# Mutations in an antibody Fv against a predicted transcriptional regulator

The target was a predicted transcriptional regulator from the Terrabacteria group.

Target sequence: MQTSPTTQVKLGLRIKDLREERGLSQYACAPLLKVSRTYLADLECGRRNVSLARLASIAEGFGITLEELFKGL

Starting Fv, with the heavy chain (HC) and light chain (LC) each numbered sequentially: VH: QVQLQQSGPRLVRPSQTLSLTCAISGDSVSNEEMYGSWIRQSPSRGLEWLGRTGYEDGWYNDYAVSVKSRITVNPDTSRNQFTLQLNSVTPEDTALYYCARELDTDYSSYIDYWGQGTLVTVSS VL: QSALTQPASVSGSPGQSITISCTGTSSDIGYSVYVSWYQQHPDKAPKVLLYDVSNRPSGVSSRFSGSKSGNTASLTISGLQAEDQADYHCSSLTSSNEWVFGGGTKLTVL

The two are predicted to dock like this:
Amino acid sequence: MQTSPTTQVKLGLRIKDLREERGLSQYACAPLLKVSRTYLADLECGRRNVSLARLASIAEGFGITLEELFKGL
Amino acid sequence: QVQLQQSGPRLVRPSQTLSLTCAISGDSVSNEEMYGSWIRQSPSRGLEWLGRTGYEDGWYNDYAVSVKSRITVNPDTSRNQFTLQLNSVTPEDTALYYCARELDTDYSSYIDYWGQGTLVTVSS
Amino acid sequence: QSALTQPASVSGSPGQSITISCTGTSSDIGYSVYVSWYQQHPDKAPKVLLYDVSNRPSGVSSRFSGSKSGNTASLTISGLQAEDQADYHCSSLTSSNEWVFGGGTKLTVL
């Protein structure tokens, strides 16, 4: 494990906020981020140690940069 | 056709570890659209989901809060199996244990195929 | 303890329709569309009847239908047949990504 639970929780909350700002359910959002719904749910709950490749896919799916994805972390 | 076949001992002593194995045919334990899940059934608690293992961006597990401190679910890709280990069992862990395929595909999530069930008794 | 509430039993005569309710909270049924129903005959493993509230897997009769409103999901069985006599379980995915189940409903076909 490379990240603390606090970091994973903060990232999960950030991703949840980005999704909710766009009015998307996890079901509708997961394909935009190119992850399964189960992965997105676990990610938002802070239970995933996300790879760099997935972080890039998530940022691209939201139409933001990695810098913006990590805003406030 | 997807089939799940369970194996493991039916009698376990209190404080020991309950260990069960689920073999999958017709699908792969490493398929990113599926998770191997364990569910148990008892008269007092009915059906109770225990946890899952799956592969997406690495191997990952989710466990029910009620058993999280005692449970491990592991894949075995070479045998196309996944296992349940439940530590420090008590008679309250006596139940009919099922393995199951949990799907996360086509934006659906559900459990579609169940193993035959293994009645595990925890007693002295 | 089951997180979802189902009636303990229901009964109906052949040819009738019956409905089984499943009530949860805003953290399970009220949270997600991932509500499933399972049929379990005596000494058999559960078999999925419905998923995502109302979808039938291949091979499941169109006599089985499902719906959800607020925190309550419903399974309706039309054209009741003797083979429908079984236990019925509802399940929902929670906001914590765990499956929770109802306590089960025993259906008796009179």
């Amino acid at each position: 494990m490379q990240t603390s639970p606090t970091t994973q929780v903060k990232l999960g909350l950030r991703i949840k906020d980005l999704r909710e700002e766009r009015g998307l359910s996890q079901y509708a959002c997961a394909p935009l981020l190119k992850v399964s719904r189960t992965y997105l749910a676990d990610l938002e709950c802070g239970r995933r140690n996300v790879s760099l490749a997935r972080l890039a896919s998530i940022a691209e799916g939201f139409g933001i940069t990695l810098e913006e994805l990590f805003k406030g972390l | 056709q997807v089939q799940l076949q369970q194996s493991g001992p039916r009698l376990v002593r209190p404080s020991q570890t309950l260990s069960l194995t689920c073999a999958i045919s017709g699908d792969s334990v490493s398929n990113e659209e599926m998770y191997g899940s364990w569910i148990r059934q008892s008269p007092s608690r009915g059906l109770e989901w225990l946890g899952r293992t799956g592969y997406e961006d690495g191997w990952y597990n989710d466990y029910a809060v009620s058993v999280k401190s005692r449970i491990t679910v592991n894949p075995d890709t070479s045998r196309n199996q996944f296992t349940l280990q439940l530590n420090s069992v008590t008679p309250e862990d006596t139940a009919l244990y099922y393995c199951a395929r949990e799907l996360d595909t086509d934006y659906s999530s559900y459990i579609d195929y169940w193993g035959q069930g293994t009645l595990v008794t925890v007693s002295s | 303890q089951s997180a979802l509430t189902q009636p303990a039993s229901v009964s109906g005569s052949p040819g009738q329709s019956i409905t089984i309710s499943c009530t949860g909270t805003s953290s399970d049924i009220g949270y997600s569309v991932y509500v499933s129903w399972y049929q379990q005959h005596p000494d058999k493993a559960p078999k999925v009847l419905l998923y995502d509230v109302s979808n039938r897997p291949s091979g499941v009769s169109s006599r089985f239908s499902g719906s959800k409103s607020g925190n309550t999901a419903s399974l309706t069985i039309s054209g009741l047949q003797a083979e429908d006599q079984a236990d019925y379980h509802c399940s929902s995915l929670t906001s914590s990504n765990e499956w929770v189940f109802g306590g089960g409903t025993k259906l008796t076909v009179l």

All structures were computer models, and every effect on binding was predicted from them rather than measured.

1. Once HC E56F was introduced, predicted binding weakened. The mutation replaced an acidic side chain in CDR-H2 with a hydrophobic ring. Neither the starting design nor this variant could be placed reliably on the target, so no contacts explained the difference. The starting sequence remained the working design.

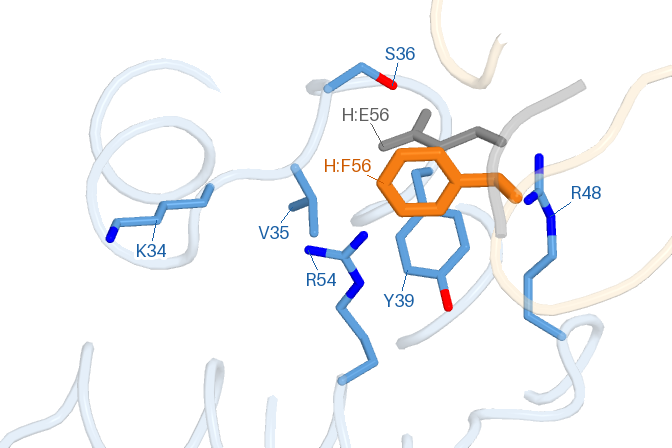
HC E56F is shown near target Y39, R48 and R54, with the old side chain gray, the new one orange and target residues blue. Only one of the repeated predictions is pictured each time, with dashes for its possible hydrogen bonds; only those that persist from model to model count as bonds in the text.

2. Consider HC D106Y, which improved predicted binding. The Fv now took up a well-defined position, with the new CDR-H3 tyrosine lying against target P31, K34 and V35. Proline, valine and the hydrocarbon stem of lysine offer a largely nonpolar surface, which plausibly suited a neutral residue better than a charged aspartate. This variant became the working design.

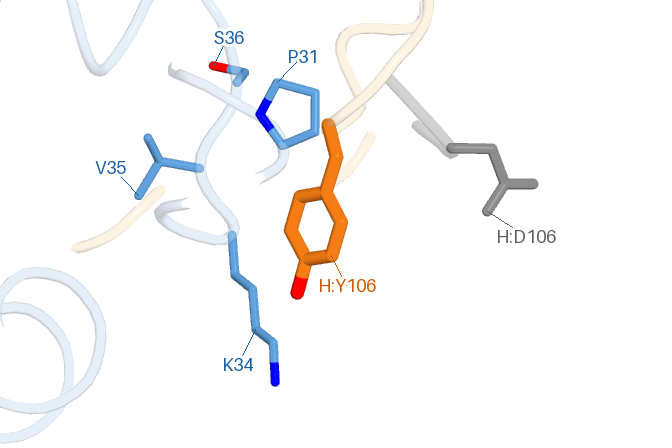
HC D106Y is shown beside target P31, K34, V35 and S36, with the two designs superimposed.

3. Next to the working design, the variant combining HC G58Q with LC V33F/Y34W was predicted to bind far worse. Beforehand, HC G58 had only grazed target R48, while LC V33 and Y34 both rested on target Y27, and LC Y34 also met target R37. Afterward the binding position was uncertain. Larger rings in CDR-L1 may have crowded target Y27, but the loss could not be assigned to any one mutation. None was kept.

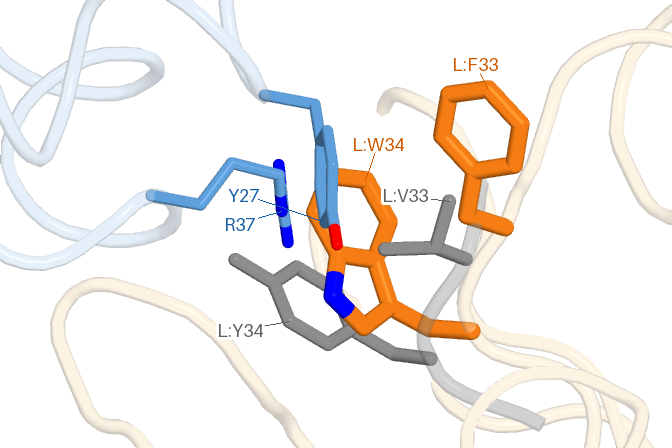
LC V33F/Y34W is shown with target Y27 and R37.

4. As for HC T105P, the Fv ended up binding worse in the prediction. The threonine had made only glancing contact with target S36 and R37, yet the variant had no dependable placement. Proline restricts the backbone and lacks an amide hydrogen, so it may have disturbed the shape of CDR-H3. The threonine stayed.

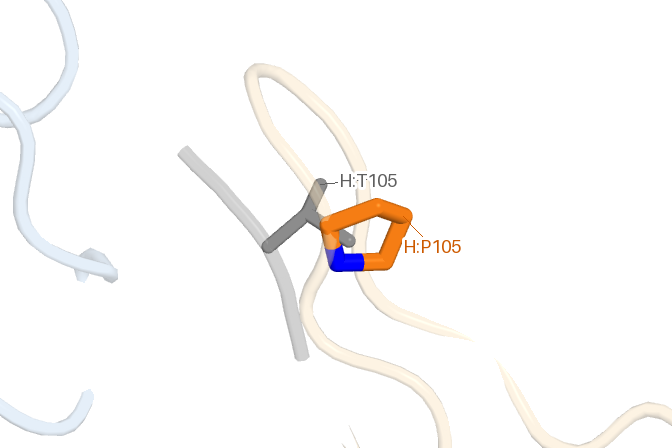
HC T105P is shown with the two designs superimposed and no target residue near enough to draw.

5. Once HC Y106S was introduced, predicted binding persisted essentially unaltered. Serine kept the contact with target P31, gave up the packing against target K34 and V35, and formed a hydrogen bond to the backbone of that valine. Because a small polar residue did about as well as a large ring, the gain in variant 2 may have owed more to removing aspartate than to adding bulk. The working design kept tyrosine.

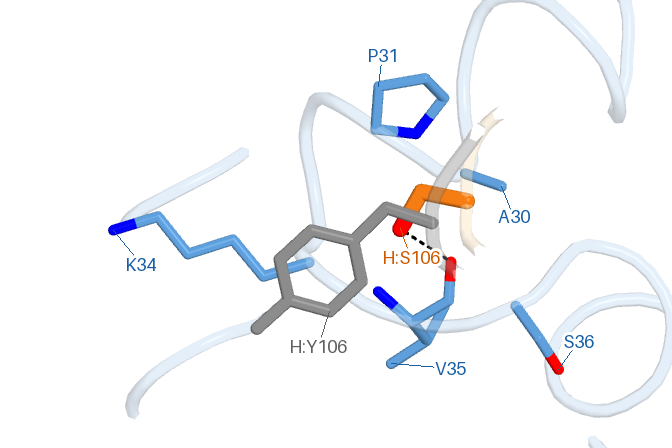
HC Y106S is shown with target P31, K34 and V35.

6. Consider HC D57G, which worsened predicted binding. This CDR-H2 aspartate had hydrogen-bonded to target Y39 and to both the side chain and backbone of target S51, while fitting against those residues and target R54. Glycine has no side chain to supply such interactions, which probably explained why the model no longer settled on a binding position. The aspartate was retained.

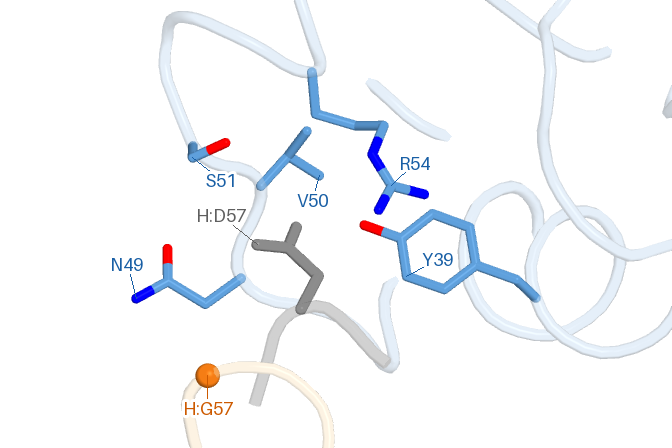
HC D57G is shown with target Y39, S51 and R54.

7. Next to the working design, the variant combining HC E56K with LC S95V/N97I was predicted to bind far better. HC K56 preserved the packing on target Y39 and the backbone hydrogen bond to target R48, but lost the glutamate's hydrogen bonds to target S36 and its salt bridge with target R54. In CDR-L3, LC V95 brushed target R37, where serine had made no lasting contact. LC I97 traded the asparagine's hydrogen bonds to target R37 and D42 for packing against target T38. Elsewhere, HC Y35 gained packing and a hydrogen bond with target T38, and the LC T94 backbone bonded to target R37. HC D57 stopped packing on target R54, and LC Y31 lost a hydrogen bond to target Q26. A closer fit around target R37 and T38 may have outweighed the lost polar contacts, although no mutation could be credited alone. All three were carried forward.

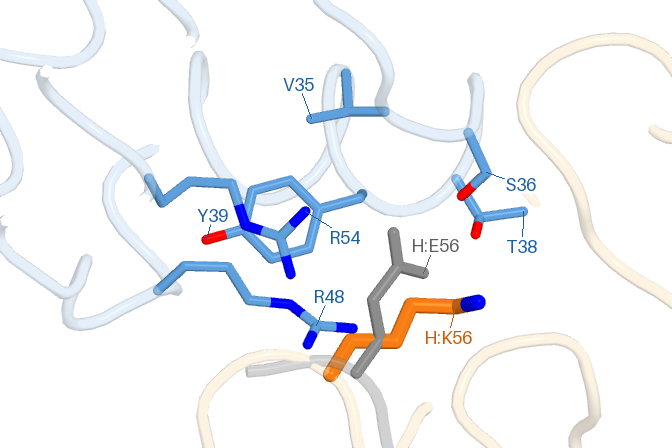
HC E56K is shown with target S36, Y39, R48 and R54.

8. As for HC G58D, the Fv was predicted to bind about as well as before. Glycine had no consistent contact in this working design, and aspartate only skimmed target R48 and N49, while neighboring HC D57 regained its packing on target R54. The position seemed to lie at the rim of the interface, where a charge could stay in water. The mutation was not adopted.

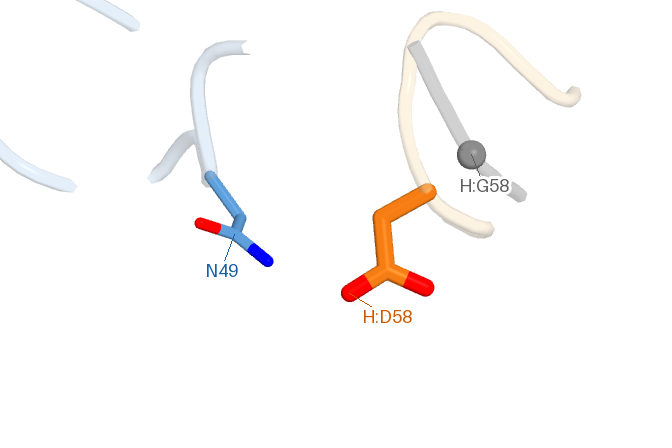
HC G58D is shown beside target N49.

9. Once HC Y35R/D57L/Y106D was introduced, the predicted interaction weakened sharply. The mutations removed the tyrosine that engaged target T38, the aspartate that bonded to target Y39, S51 and R54, and the tyrosine that covered target P31, K34 and V35. No reliable arrangement of the complex remained. Variants 2 and 6 made HC D57L and Y106D likely contributors, but their shares could not be separated from that of HC Y35R. The working design was unchanged.

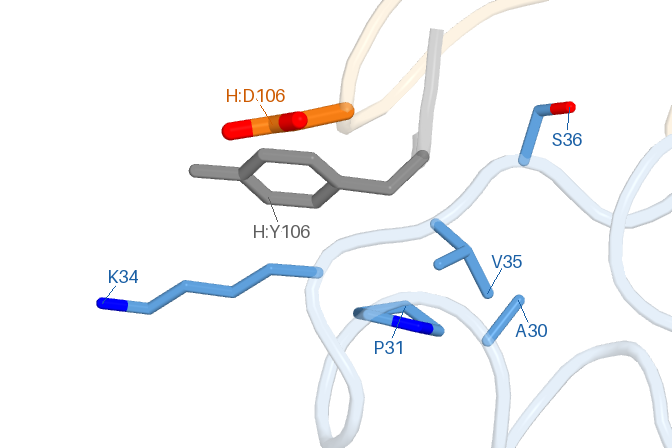
HC Y106D is shown near target P31, K34 and V35, with the two designs superimposed.

10. Consider LC V33D, which improved binding in the model. Valine had simply rested against target Y27, whereas aspartate kept that packing and added a hydrogen bond to it. Nearby, LC Y31 gained contact with target S25 and R37 and a hydrogen bond to the backbone of target Q26. Tyrosine offers a hydroxyl as well as a ring, and a short carboxylate could plausibly use both while helping to seat CDR-L1. The mutation joined the working design.

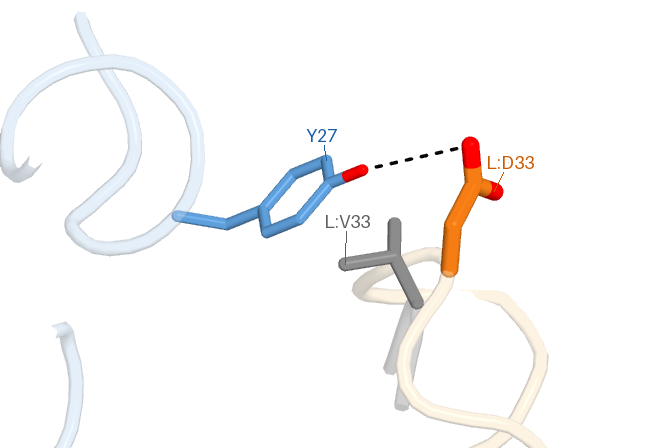
LC V33D is shown beside target Y27.

11. Next to the working design, the variant combining HC Y35T/D57F with LC L93G was expected to bind far worse. It lacked the ring that HC Y35 had placed on target T38 and the HC D57 carboxylate that had engaged target Y39, S51 and R54. LC L93 had touched target R37 and T38 only lightly. The variant could not be positioned with confidence, and although the HC mutations removed the more substantial contacts, none was isolated here. All were discarded.

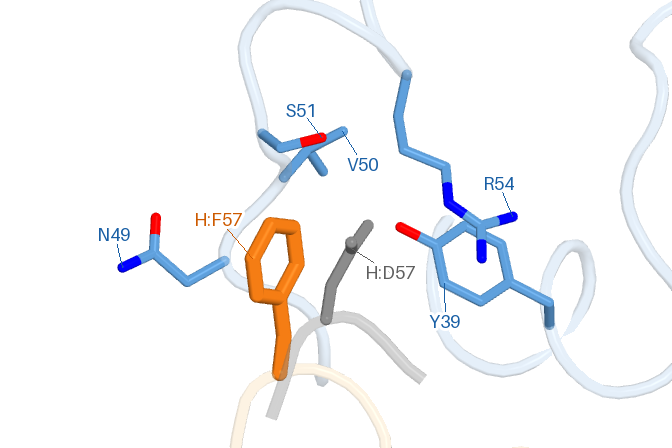
HC D57F is shown with target Y39, S51 and R54.

12. As for LC S32T, the Fv ended up with weaker predicted binding. Serine had sat against target Y27, but threonine held no steady contact. LC Y31 also lost its packing on target S25 and its hydrogen bond to the target Q26 backbone. Even an added methyl group, by branching the side chain close to the backbone, may have shifted CDR-L1. Serine was kept.

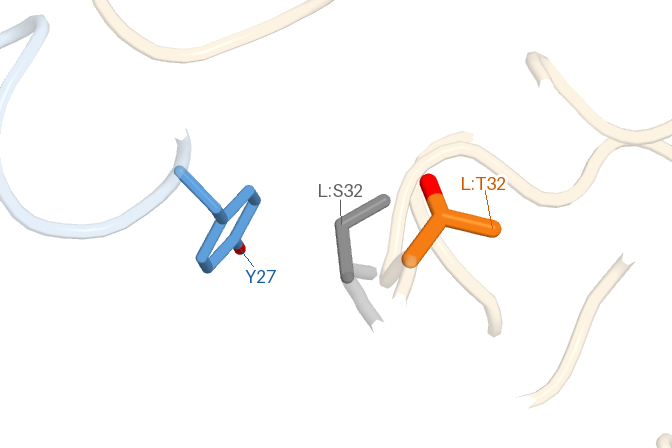
LC S32T is shown beside target Y27.

13. Once HC K56Y was introduced, predicted binding fell steeply. Tyrosine retained the contacts with target Y39 and R48 and even added packing and a hydrogen bond with target R54, so the local contacts did not explain the result. Farther away, LC Y31 let go of target S25 and Q26, and LC I97 lost a contact it had by then made with target A41. The rigid ring may have tilted the Fv, a reading compatible with phenylalanine's poor showing in variant 1. Lysine stayed.

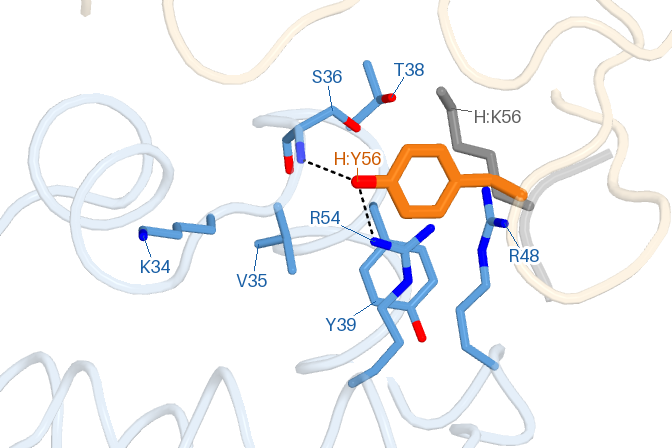
HC K56Y is shown with target Y39, R48 and R54.

14. Consider HC Y107H, which left predicted binding about where it was. This CDR-H3 tyrosine had leaned on target P31, whereas histidine made no persistent contact. That packing apparently contributed little, perhaps because HC Y106 already covered the same proline. The working design retained tyrosine.

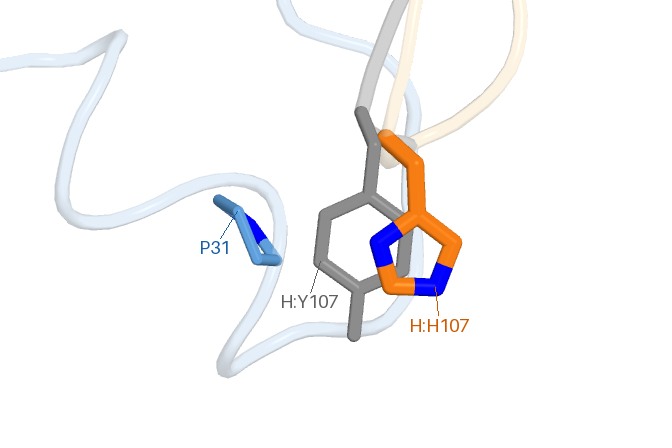
HC Y107H is shown beside target P31.

15. Next to the working design, the LC I97R variant was predicted to bind far worse. Isoleucine had fitted against target T38 and A41. Arginine kept the former contact and instead of the latter reached target D42, forming a salt bridge, but it also brought positive charge close to target R47. HC Y35 lost its packing on target T38, and LC Y31 exchanged its contacts with target S25 and Q26 for a hydrogen bond to target R37. Repulsion and disrupted packing probably cost more than the salt bridge returned. The mutation was dropped.

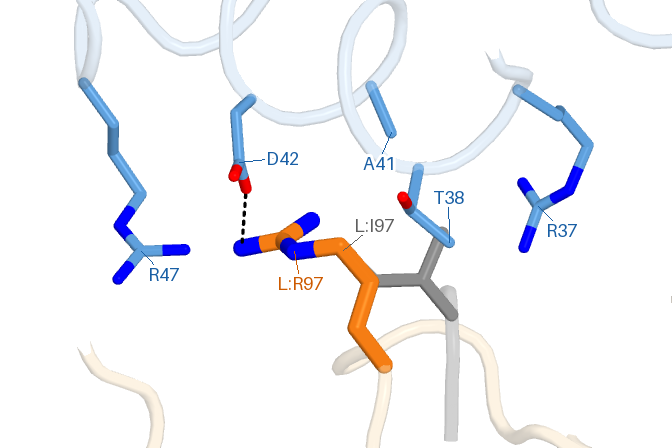
LC I97R is shown with target T38, A41, D42 and R47.

16. As for LC I97Y, the Fv ended up binding far worse in the model. Tyrosine hydrogen-bonded to target Q26 and lay against target R37 and A41, but left target T38. As with arginine, HC Y35 stopped packing on target T38 and LC Y31 lost target S25 and Q26. The same losses with a neutral residue suggested that excess size was a problem regardless of charge. Isoleucine was retained.

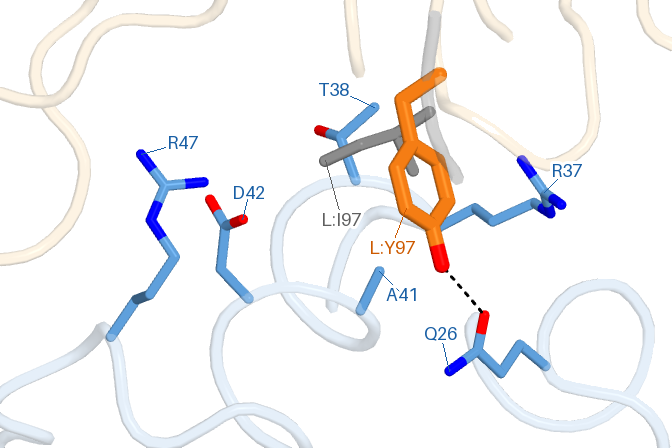
LC I97Y is shown with target Q26, R37, T38 and A41.

17. Once HC D57F was introduced on its own, the predicted interaction weakened greatly. Phenylalanine could reproduce neither the aspartate's hydrogen bonds to target Y39 and S51 nor its salt bridge with target R54, and the Fv no longer had a clear binding position. A bulky hydrophobic group seemed poorly matched to this polar site, and this mutation alone sufficed for a large loss like that in variant 11. It was not kept.

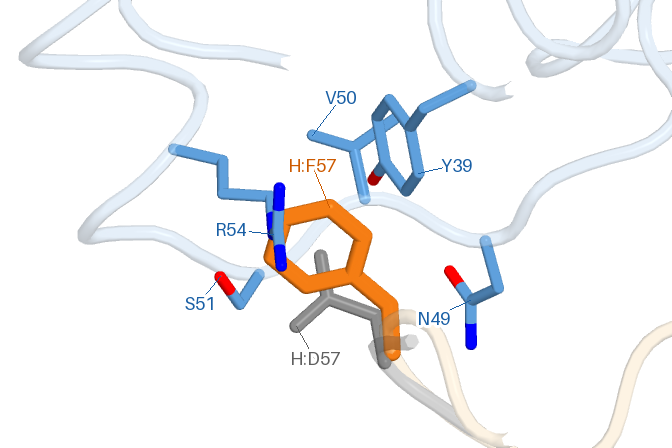
HC D57F is shown near target Y39, S51 and R54, with the two designs superimposed.

The best design overall was variant 10, which carried HC E56K/D106Y and LC V33D/S95V/N97I. It was predicted to bind far better than the start, and its interface was modeled with confidence.

Final sequence: VH: QVQLQQSGPRLVRPSQTLSLTCAISGDSVSNEEMYGSWIRQSPSRGLEWLGRTGYKDGWYNDYAVSVKSRITVNPDTSRNQFTLQLNSVTPEDTALYYCARELDTYYSSYIDYWGQGTLVTVSS VL: QSALTQPASVSGSPGQSITISCTGTSSDIGYSDYVSWYQQHPDKAPKVLLYDVSNRPSGVSSRFSGSKSGNTASLTISGLQAEDQADYHCSSLTVSIEWVFGGGTKLTVL

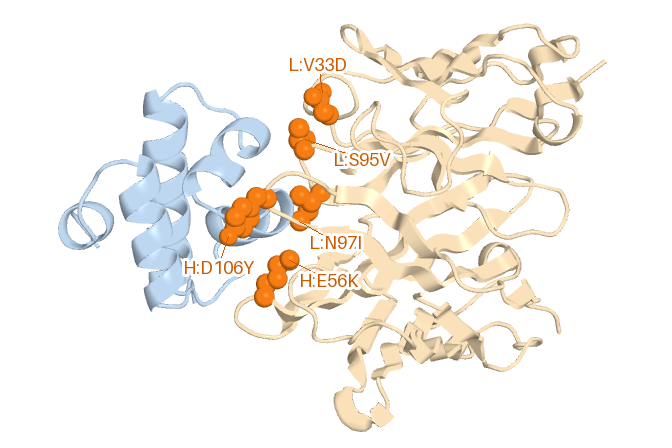
The whole final complex is shown with the target pale blue, the Fv pale orange and the side chains that differ from the start as orange spheres.

On the heavy chain, the predictions favored aspartate at HC 57, where it met target Y39, S51 and R54 and where every variant that replaced it fared worse. At HC 56, beside target Y39, flexible charged side chains did better than aromatic rings. HC 106, facing target P31 and V35, accepted either tyrosine or serine in preference to aspartate. HC Y35 and D104 both engaged target T38, and HC Y60 lay along target R47 to N49, though none of these was tested alone.

On the light chain, the predictions favored a moderately sized hydrophobic residue such as isoleucine at LC 97, against target T38 and A41. Around target Y27 they favored a small serine at LC 32 and a hydrogen-bonding aspartate at LC 33, flanked by LC Y31 and Y34, which both reached target R37.

The changes to avoid, by these predictions, were loss of the HC 57 carboxylate, rings at HC 56, proline at HC 105, aspartate at HC 106, branching at LC 32 and long or bulky residues at LC 97. HC 58 and HC 107 each tolerated the single mutation tried alone there. A new hydrogen bond or salt bridge was no guarantee of better predicted binding, particularly when it came at the expense of contacts around target S25, Q26, T38 or A41.